Designing a minibinder against a bacterial response regulator

The surface this binder covers is the side of a helix and the strand next to it on a bacterial response regulator. Leucine, isoleucine, phenylalanine and methionine give the patch a hydrophobic middle, with serines and charged side chains around it. The binder, a 67-residue miniprotein, lays two helices across it.

Target sequence: MAVGDFMKASSKKTKRVSHPSKPTKTKILVIDDDSAVAEMLRNYLGGKRCFVVLSASTGGEGIQQAIEQMPDLILINTRLSDMNGLDVHEHLKQNSGTRAIPVIYISSFSSLRIIEQATKQGAKGFFMKPFTLSNIYTKMASVLQMSQPVH

Starting binder: MSEETREFFERVERLLERLRSLDPDHREEVKAAMLRTMAAALERAEAAGDEEAARRIRRYMEEVREA

In silico complex, binder last:
């Protein structure tokens, strides 16, 4: 809710500086049933002021938020309470509005099956817990520069 | 060798082939995840006294490092 209003549907879509009143913030969706991950990212990225972190605690909620909020990047836990996080990604790829959103996985345990599936689905990164926030941020920054679409 | 063990090594083989098509940064992340997973499998094989599996896992881990 607040994120949508934050932008204010401003008709001042000017190509120039001005402001889109404020610098457009990069929107990150975290899908993890452990709220600690989203909270850690929110605290870490909040100090940088160019990010908004959205969170979903279930795969279904995550899919709904991805469609409604159109985040710039999604972090998905491979294991969620209601579904396999890899199935969340697969669902997003079937929707033309969300299929281009880059996905990075985070995982609590090792499984070659999961690594193989994530790679086949085109994940942009895969991190095992425990991970450092700086490593995740570095990957996010790299991926976001590469997902410049434009034309 | 159990069915699970055979599937494990078949996946390693498929992932080794896939590593070549990944961007360099992503390749290193996948290699790191593979090596952590395989190290855990190696520990289990060693604890079980399965020397054949342990030797195969070590050999594959070396291939992953060099991919």
């Amino acid at each position: 809710m607040a994120v949508g209003d934050f932008m204010k549907a401003s008709s001042k879509k000017t190509k120039r500086v001005s402001h889109p009143s404020k610098p457009t913030k990069t929107k990150i969706l975290v899908i993890d049933d452990d709220s600690a991950v989203a909270e850690m990212l929110r605290n870490y990225l909040g100090g940088k002021r160019c990010f908004v972190v959205l969170s979903a605690s279930t795969g279904g909620e995550g899919i709904q938020q991805a469609i409604e909020q159109m985040p710039d990047l999604i972090l998905i836990n491979t294991r969620l309470s209601d579904m396999n996080g890899l199935d969340v990604h697969e669902h997003l790829k079937q929707n033309s509005g969300t299929r281009a959103i880059p996905v990075i996985y985070i995982s609590s345990f090792s499984s070659l099956r999961i690594i193989e599936q994530a790679t086949k689905q085109g994940a942009k990164g895969f991190f095992m817990k425990p991970f450092t926030l700086s490593n995740i941020y570095t990957k996010m920054a790299s991926v976001l520069q590469m997902s410049q679409p434009v034309h | 060798m159990s069915e699970e063990t055979r599937e494990f090594f078949e996946r390693v083989e498929r992932l080794l082939e896939r590593l070549r098509s990944l961007d360099p940064d992503h390749r290193e992340e996948v290699k790191a995840a593979m090596l952590r997973t395989m190290a855990a499998a190696l520990e289990r094989a060693e604890a079980a006294g399965d020397e054949e599996a342990a030797r195969r896992i070590r050999r594959y881990m070396e291939e992953v490092r060099e991919a």

All structures and changes in binding described here are predicted, not measured. Residues numbered above 100 belong to the target and the rest to the binder. Each variant is built on and compared with the best design so far, called the reference.

Leu15Trp, Val30Ile and Thr37Ser: predicted binding deteriorates sharply versus the starting design. Leu15 originally rests against Leu112, Ile115 and Glu116, Val30 grazes the target helix, and Thr37 hydrogen-bonds to Ser110. The variant cannot be placed reliably, so its contacts are unknown. Tryptophan may be too bulky, but any of the three mutations could be responsible.

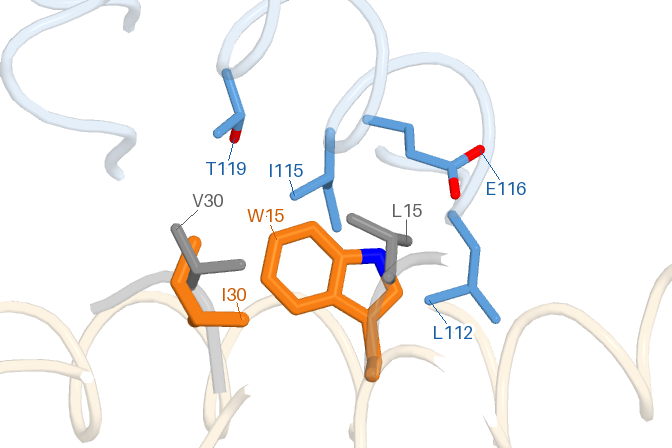
Leu15Trp and Val30Ile near Leu112, Ile115, Glu116 and Thr119, with old side chains in gray, new ones in orange and target residues in blue. Throughout, dashed lines are the polar contacts of just the one model drawn; only those that persist from model to model count as bonds in the text.

The Phe8Asp variant is predicted to bind more strongly than the starting design, and it becomes the reference. Both side chains touch Leu112 from the binder's first helix. Met38 gains a contact with that leucine, Leu15 loses its own, and Arg11 gives up its salt bridge to Glu116. These shifts do not clearly explain the gain.

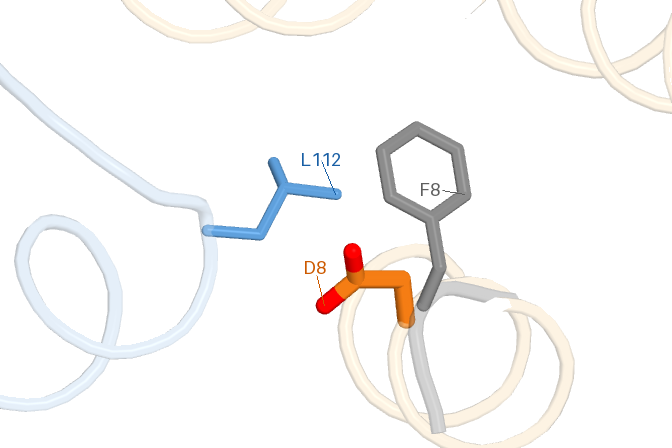
Phe8Asp beside the target's Leu112.

Leu22Lys greatly weakens predicted binding. Leu22 sits in the loop between the binder's helices and leans on Thr119, whereas the lysine variant has no dependable placement. A charged side chain may be a poor substitute at this small nonpolar contact.

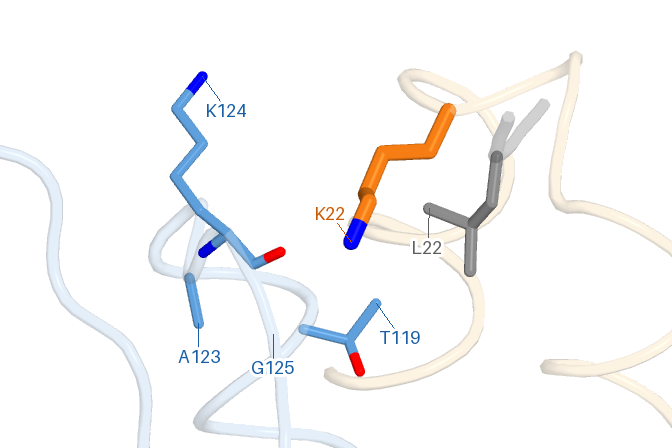
Leu22Lys, overlaid on the reference's pose, near Thr119, Ala123, Lys124 and Gly125.

With Arg11His, Val30Ile and Thr37Val, computed binding improves, and all three are carried forward. His11 still touches Leu112 and Arg113, but no longer holds a full positive charge beside that arginine, and it hydrogen-bonds to Glu116. Ile30, on the second helix, settles against Ile115 and Phe126, where valine hardly reached the target. Val37 trades the Ser110 hydrogen bond and a Leu112 contact for packing against Ser110 and Met128. Each change is plausible, but none can be credited alone.

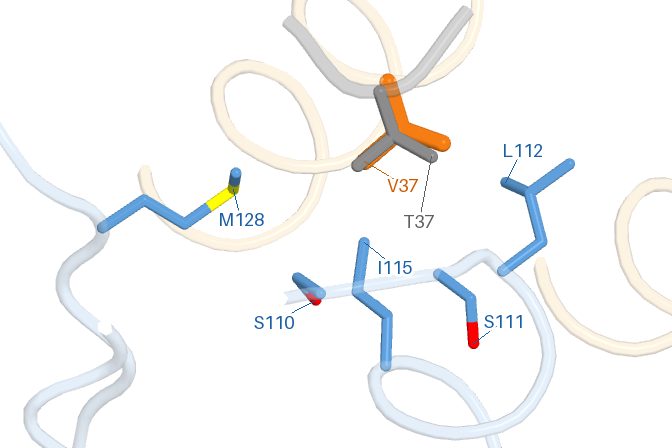
Thr37Val among Ser110, Ser111, Leu112, Ile115 and Met128.

The variant with Asp8Asn, Arg14Glu and Glu29Pro is expected to bind far more weakly than the reference. Asn8 stays on Leu112, but Glu14 turns a salt bridge with Glu116 into a meeting of like charges. Pro29 loses the salt bridge to Lys139 and may distort its helix. Either change could be costly.

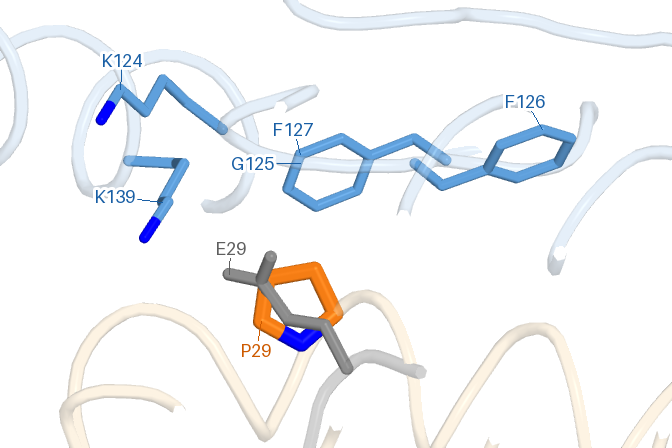
Glu29Pro near Phe126, Phe127 and Lys139.

Asp25Ser leaves predicted binding about unchanged and is not kept. Near the start of the second helix, aspartate only brushes Lys139, while serine hydrogen-bonds to it. His26 also loses contact with Gly125. A new bond at the rim, where water competes, may be worth little.

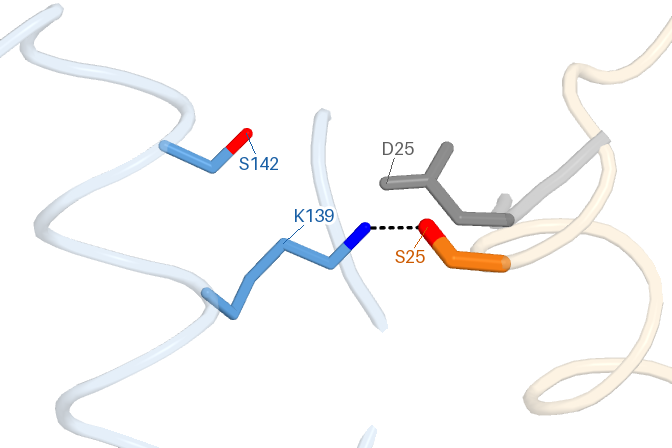
Asp25Ser near Lys139 and Ser142.

Leu15Met, Glu29Asn and Ile30Tyr: modelled binding holds steady, and the reference stays. Met15 keeps Glu116 and Thr119 but loses Ile115. Asn29 exchanges the Lys139 salt bridge for a hydrogen bond to the Phe126 backbone. Tyr30 adds a contact with Thr119 and a hydrogen bond to the Ala123 backbone. Gains and losses may cancel.

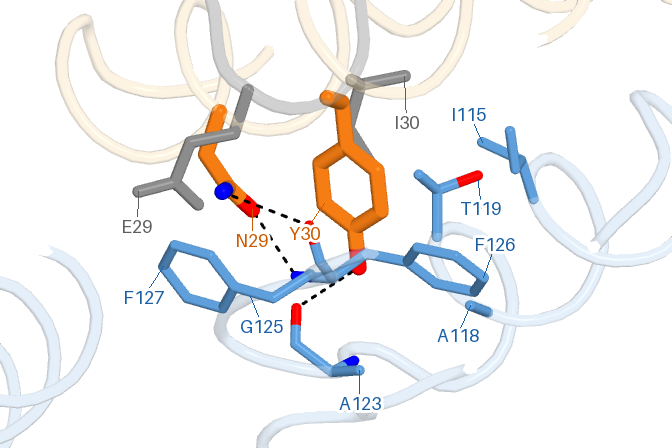
Ile30Tyr and Glu29Asn near Ile115, Thr119, Ala123, Phe126 and Phe127.

The Val37Gln variant is predicted to show weaker binding than the reference. Glutamine stays against Ser110 and Ser111 but touches Leu112 in place of Met128. Met34 also leaves Ile115, and Arg36 loses its hydrogen bond to the Lys129 backbone, suggesting that a long polar side chain here unsettles its neighbors.

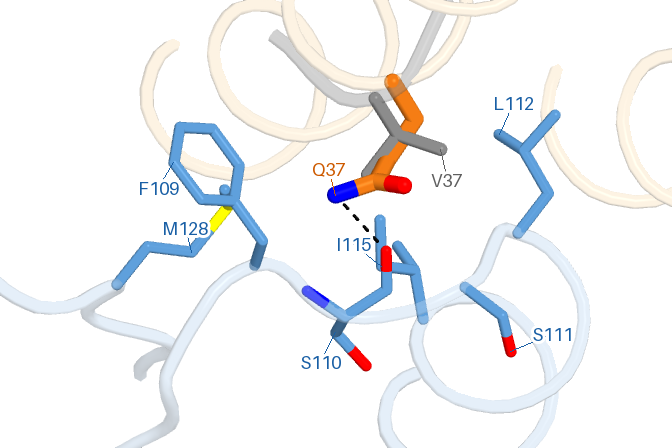
Val37Gln among Ser110, Ser111, Leu112 and Met128.

Together, Arg14Lys, Met34Ile and Arg36Asn weaken predicted binding. Lys14 touches Glu116 without the salt bridge, Ile34 reaches Leu112 but no longer Ile115, and Asn36 keeps Met128 but drops the bond to Lys129. Each position gives something up, so the cost cannot be assigned to one.

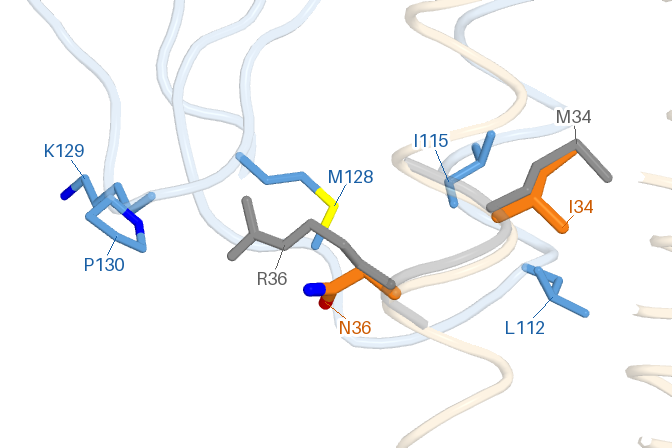
Met34Ile and Arg36Asn near Leu112, Ile115, Met128 and Lys129.

Asp8Tyr, Glu29Tyr and Arg36Ser: computed binding falls far below the reference. The tyrosines keep the same neighbors, Leu112 for Tyr8 and Phe127 and Lys139 for Tyr29, but the Lys139 salt bridge is gone. Ser36 loses the Lys129 bond and scarcely reaches Met128, which Val37 also leaves. A looser hold along the target's strand may contribute.

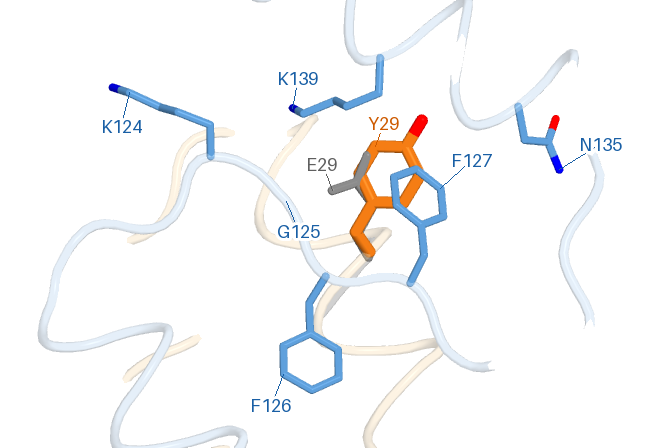
Glu29Tyr near Phe127, Asn135 and Lys139.

The Leu15Phe variant is expected to bind much more weakly. The ring meets Ile115, Glu116 and Thr119 just as leucine does, but His11 loses its hold on Leu112, Arg113 and Glu116. New hydrogen bonds from Asp8 to the target's backbone apparently do not compensate. A rigid ring may shift the first helix, which would also fit the earlier tryptophan variant.

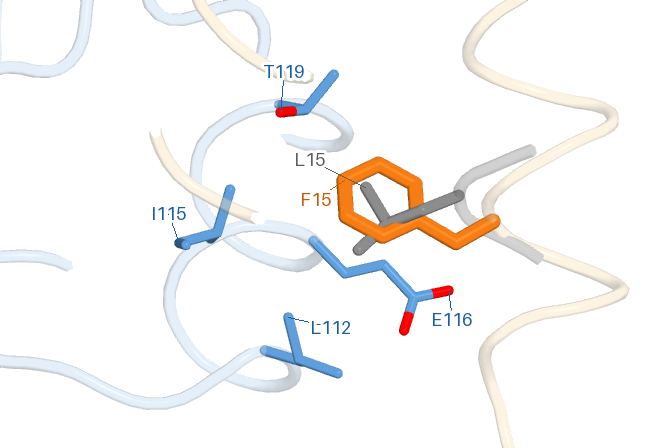
Leu15Phe against Leu112, Ile115, Glu116 and Thr119.

Met38Trp sharply weakens modelled binding. Both side chains touch Leu112 from the second helix, and Leu15 even regains that residue, so the contacts do not explain the drop. The large indole may simply fit less well than a flexible methionine.

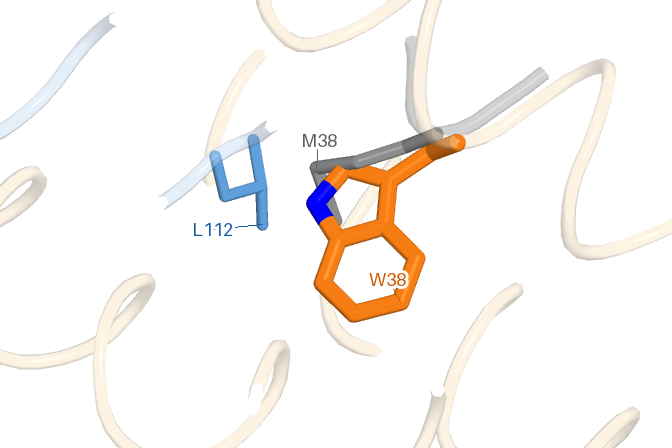
Met38Trp beside Leu112.

With Arg18Ser, predicted binding holds steady, and the mutation is not kept. Arg18, late in the first helix, lies against Thr119 and Lys120, while serine only grazes Thr119. The lost packing may be offset by removing a positive charge near Lys120.

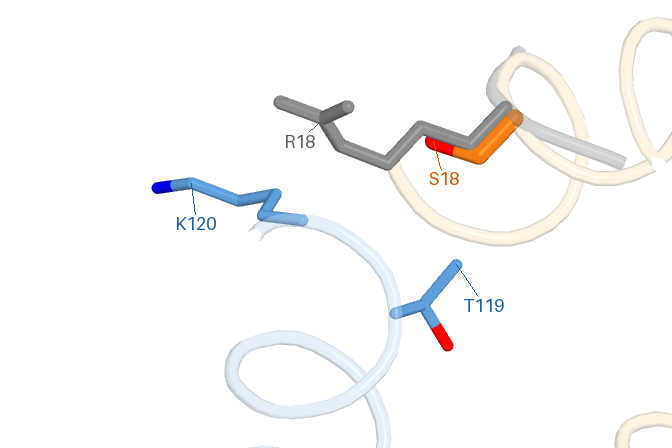
Arg18Ser near Thr119 and Lys120.

The Arg18Lys variant is expected to bind on par with the reference, so arginine stays. Lysine keeps Thr119 but leaves Lys120. With long and short side chains faring alike, this position seems to contribute little overall.

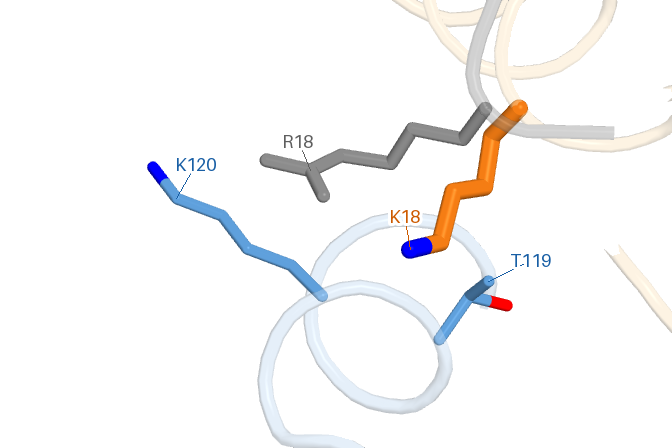
Arg18Lys near Thr119 and Lys120.

Met34Leu greatly weakens computed binding. Methionine spans Leu112 and Ile115, whereas leucine touches only Ile115, and Met38 loses Leu112 as well. The earlier isoleucine also reached only one of the pair, which suggests that this spot needs methionine's unbranched length as well as its hydrophobicity.

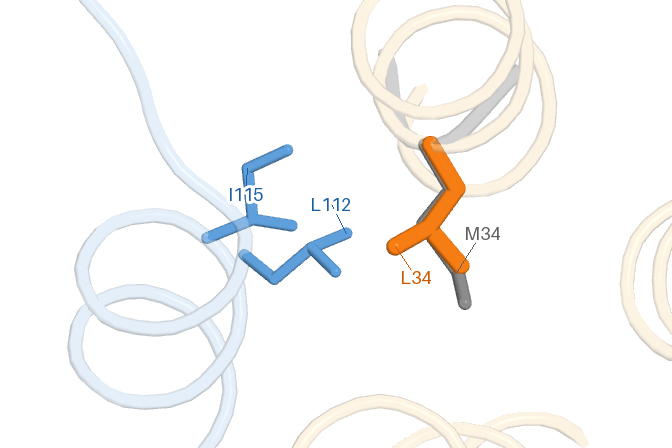
Met34Leu beside Leu112 and Ile115.

His26Leu: predicted binding improves, and this variant becomes the reference. Histidine, early in the second helix, hydrogen-bonds to the Ala123 backbone and touches Lys124 and Gly125. Leucine keeps only Gly125, but Glu29 gains a hydrogen bond to the Phe126 backbone. Leucine may be cheaper to remove from water, or may let the helix sit better against the strand.

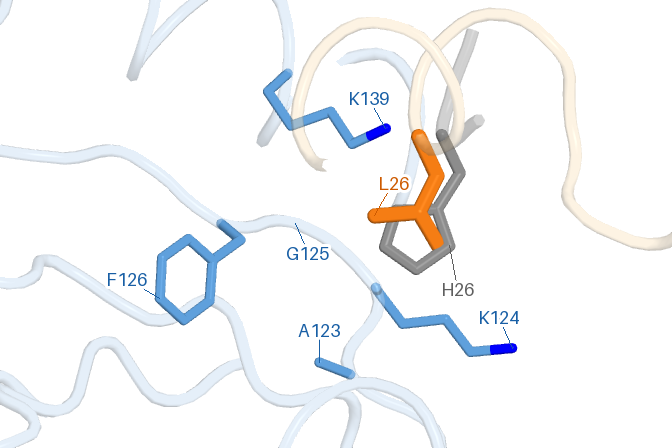
His26Leu near Ala123, Lys124, Gly125 and Phe126.

The Ala33Met variant is expected to bind more weakly than this new reference. Methionine touches the same Ile115, Phe126 and Met128 as alanine. Although Leu15 gains Thr119, Leu26 loses Gly125, Glu29 loses Phe127 and Met34 loses Ile115. Extra bulk in the center probably props the second helix away from the target.

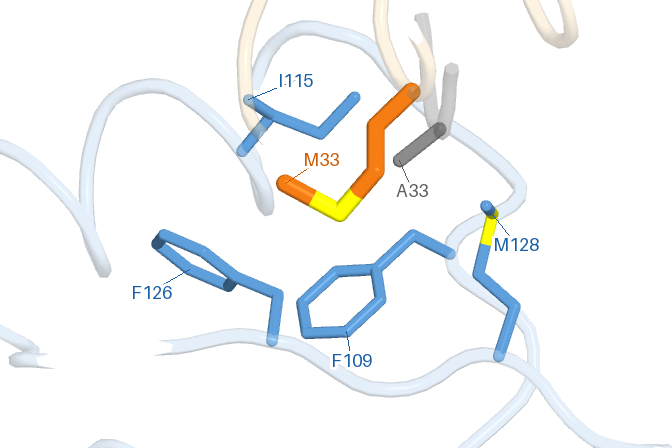
Ala33Met among Phe109, Ile115, Phe126 and Met128.

Ile30Phe leaves modelled binding essentially unchanged and is not adopted. The ring keeps Ile115 and Phe126 and adds Ala118 and Thr119, while Leu22 loses Thr119. There appears to be room for an aromatic here, as tyrosine also suggested, but it may just take over a neighbor's contact.

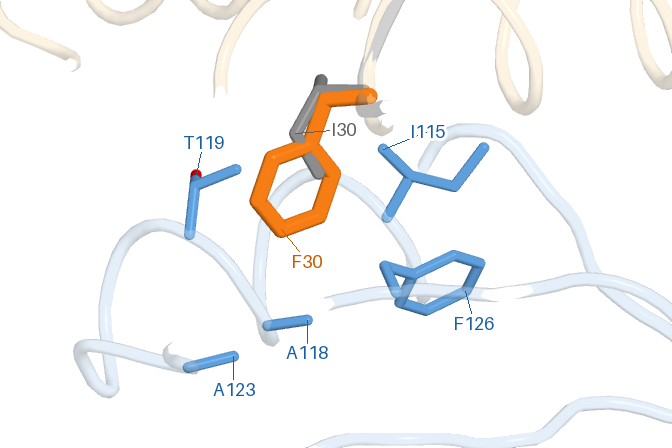
Ile30Phe among Ile115, Ala118, Thr119 and Phe126.

Arg36Lys: predicted binding holds steady, and the reference stands. Lysine still lies along Met128 but makes no hydrogen bond to the Lys129 backbone. The packing of a long side chain may therefore matter more here than that bond.

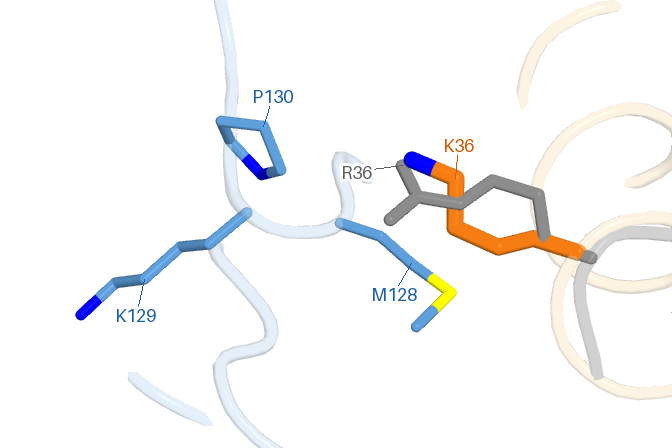
Arg36Lys near Met128, Lys129 and Pro130.

The best design overall carries Phe8Asp, Arg11His, His26Leu, Val30Ile and Thr37Val. It is predicted to bind far better than the starting design, and its interface is modelled with confidence.

Final binder: MSEETREDFEHVERLLERLRSLDPDLREEIKAAMLRVMAAALERAEAAGDEEAARRIRRYMEEVREA

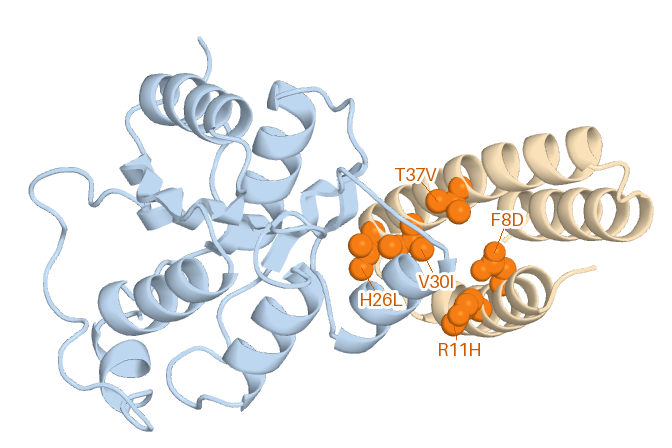
The final complex, with the target in pale blue, the binder in pale orange and the side chains that differ from the start as orange spheres.

The predictions favor a binder that covers the target's Leu112, Ile115, Phe126 and Met128 with hydrophobic side chains of closely matched size. That means leucine at binder position 15, alanine at 33, flexible methionines at 34 and 38, and a compact residue such as valine at 37. Position 30 accepts either isoleucine or an aromatic ring. Toward the edge, leucine is favored at 22 and 26, and aspartate over phenylalanine at 8.

Around that center, the best-predicted design pairs His11 and Arg14 with the target's Glu116, and Glu29 with its Lys139, although these positions were only changed alongside others. Arginine or lysine serves at 36, and positions 18 and 25 tolerate the substitutions tried. The predictions argue against aromatic rings at 15 or 38, added length at 33 or 37, branched side chains at 34 and lysine at 22, and, less certainly, against an acid at 14 or a proline at 29.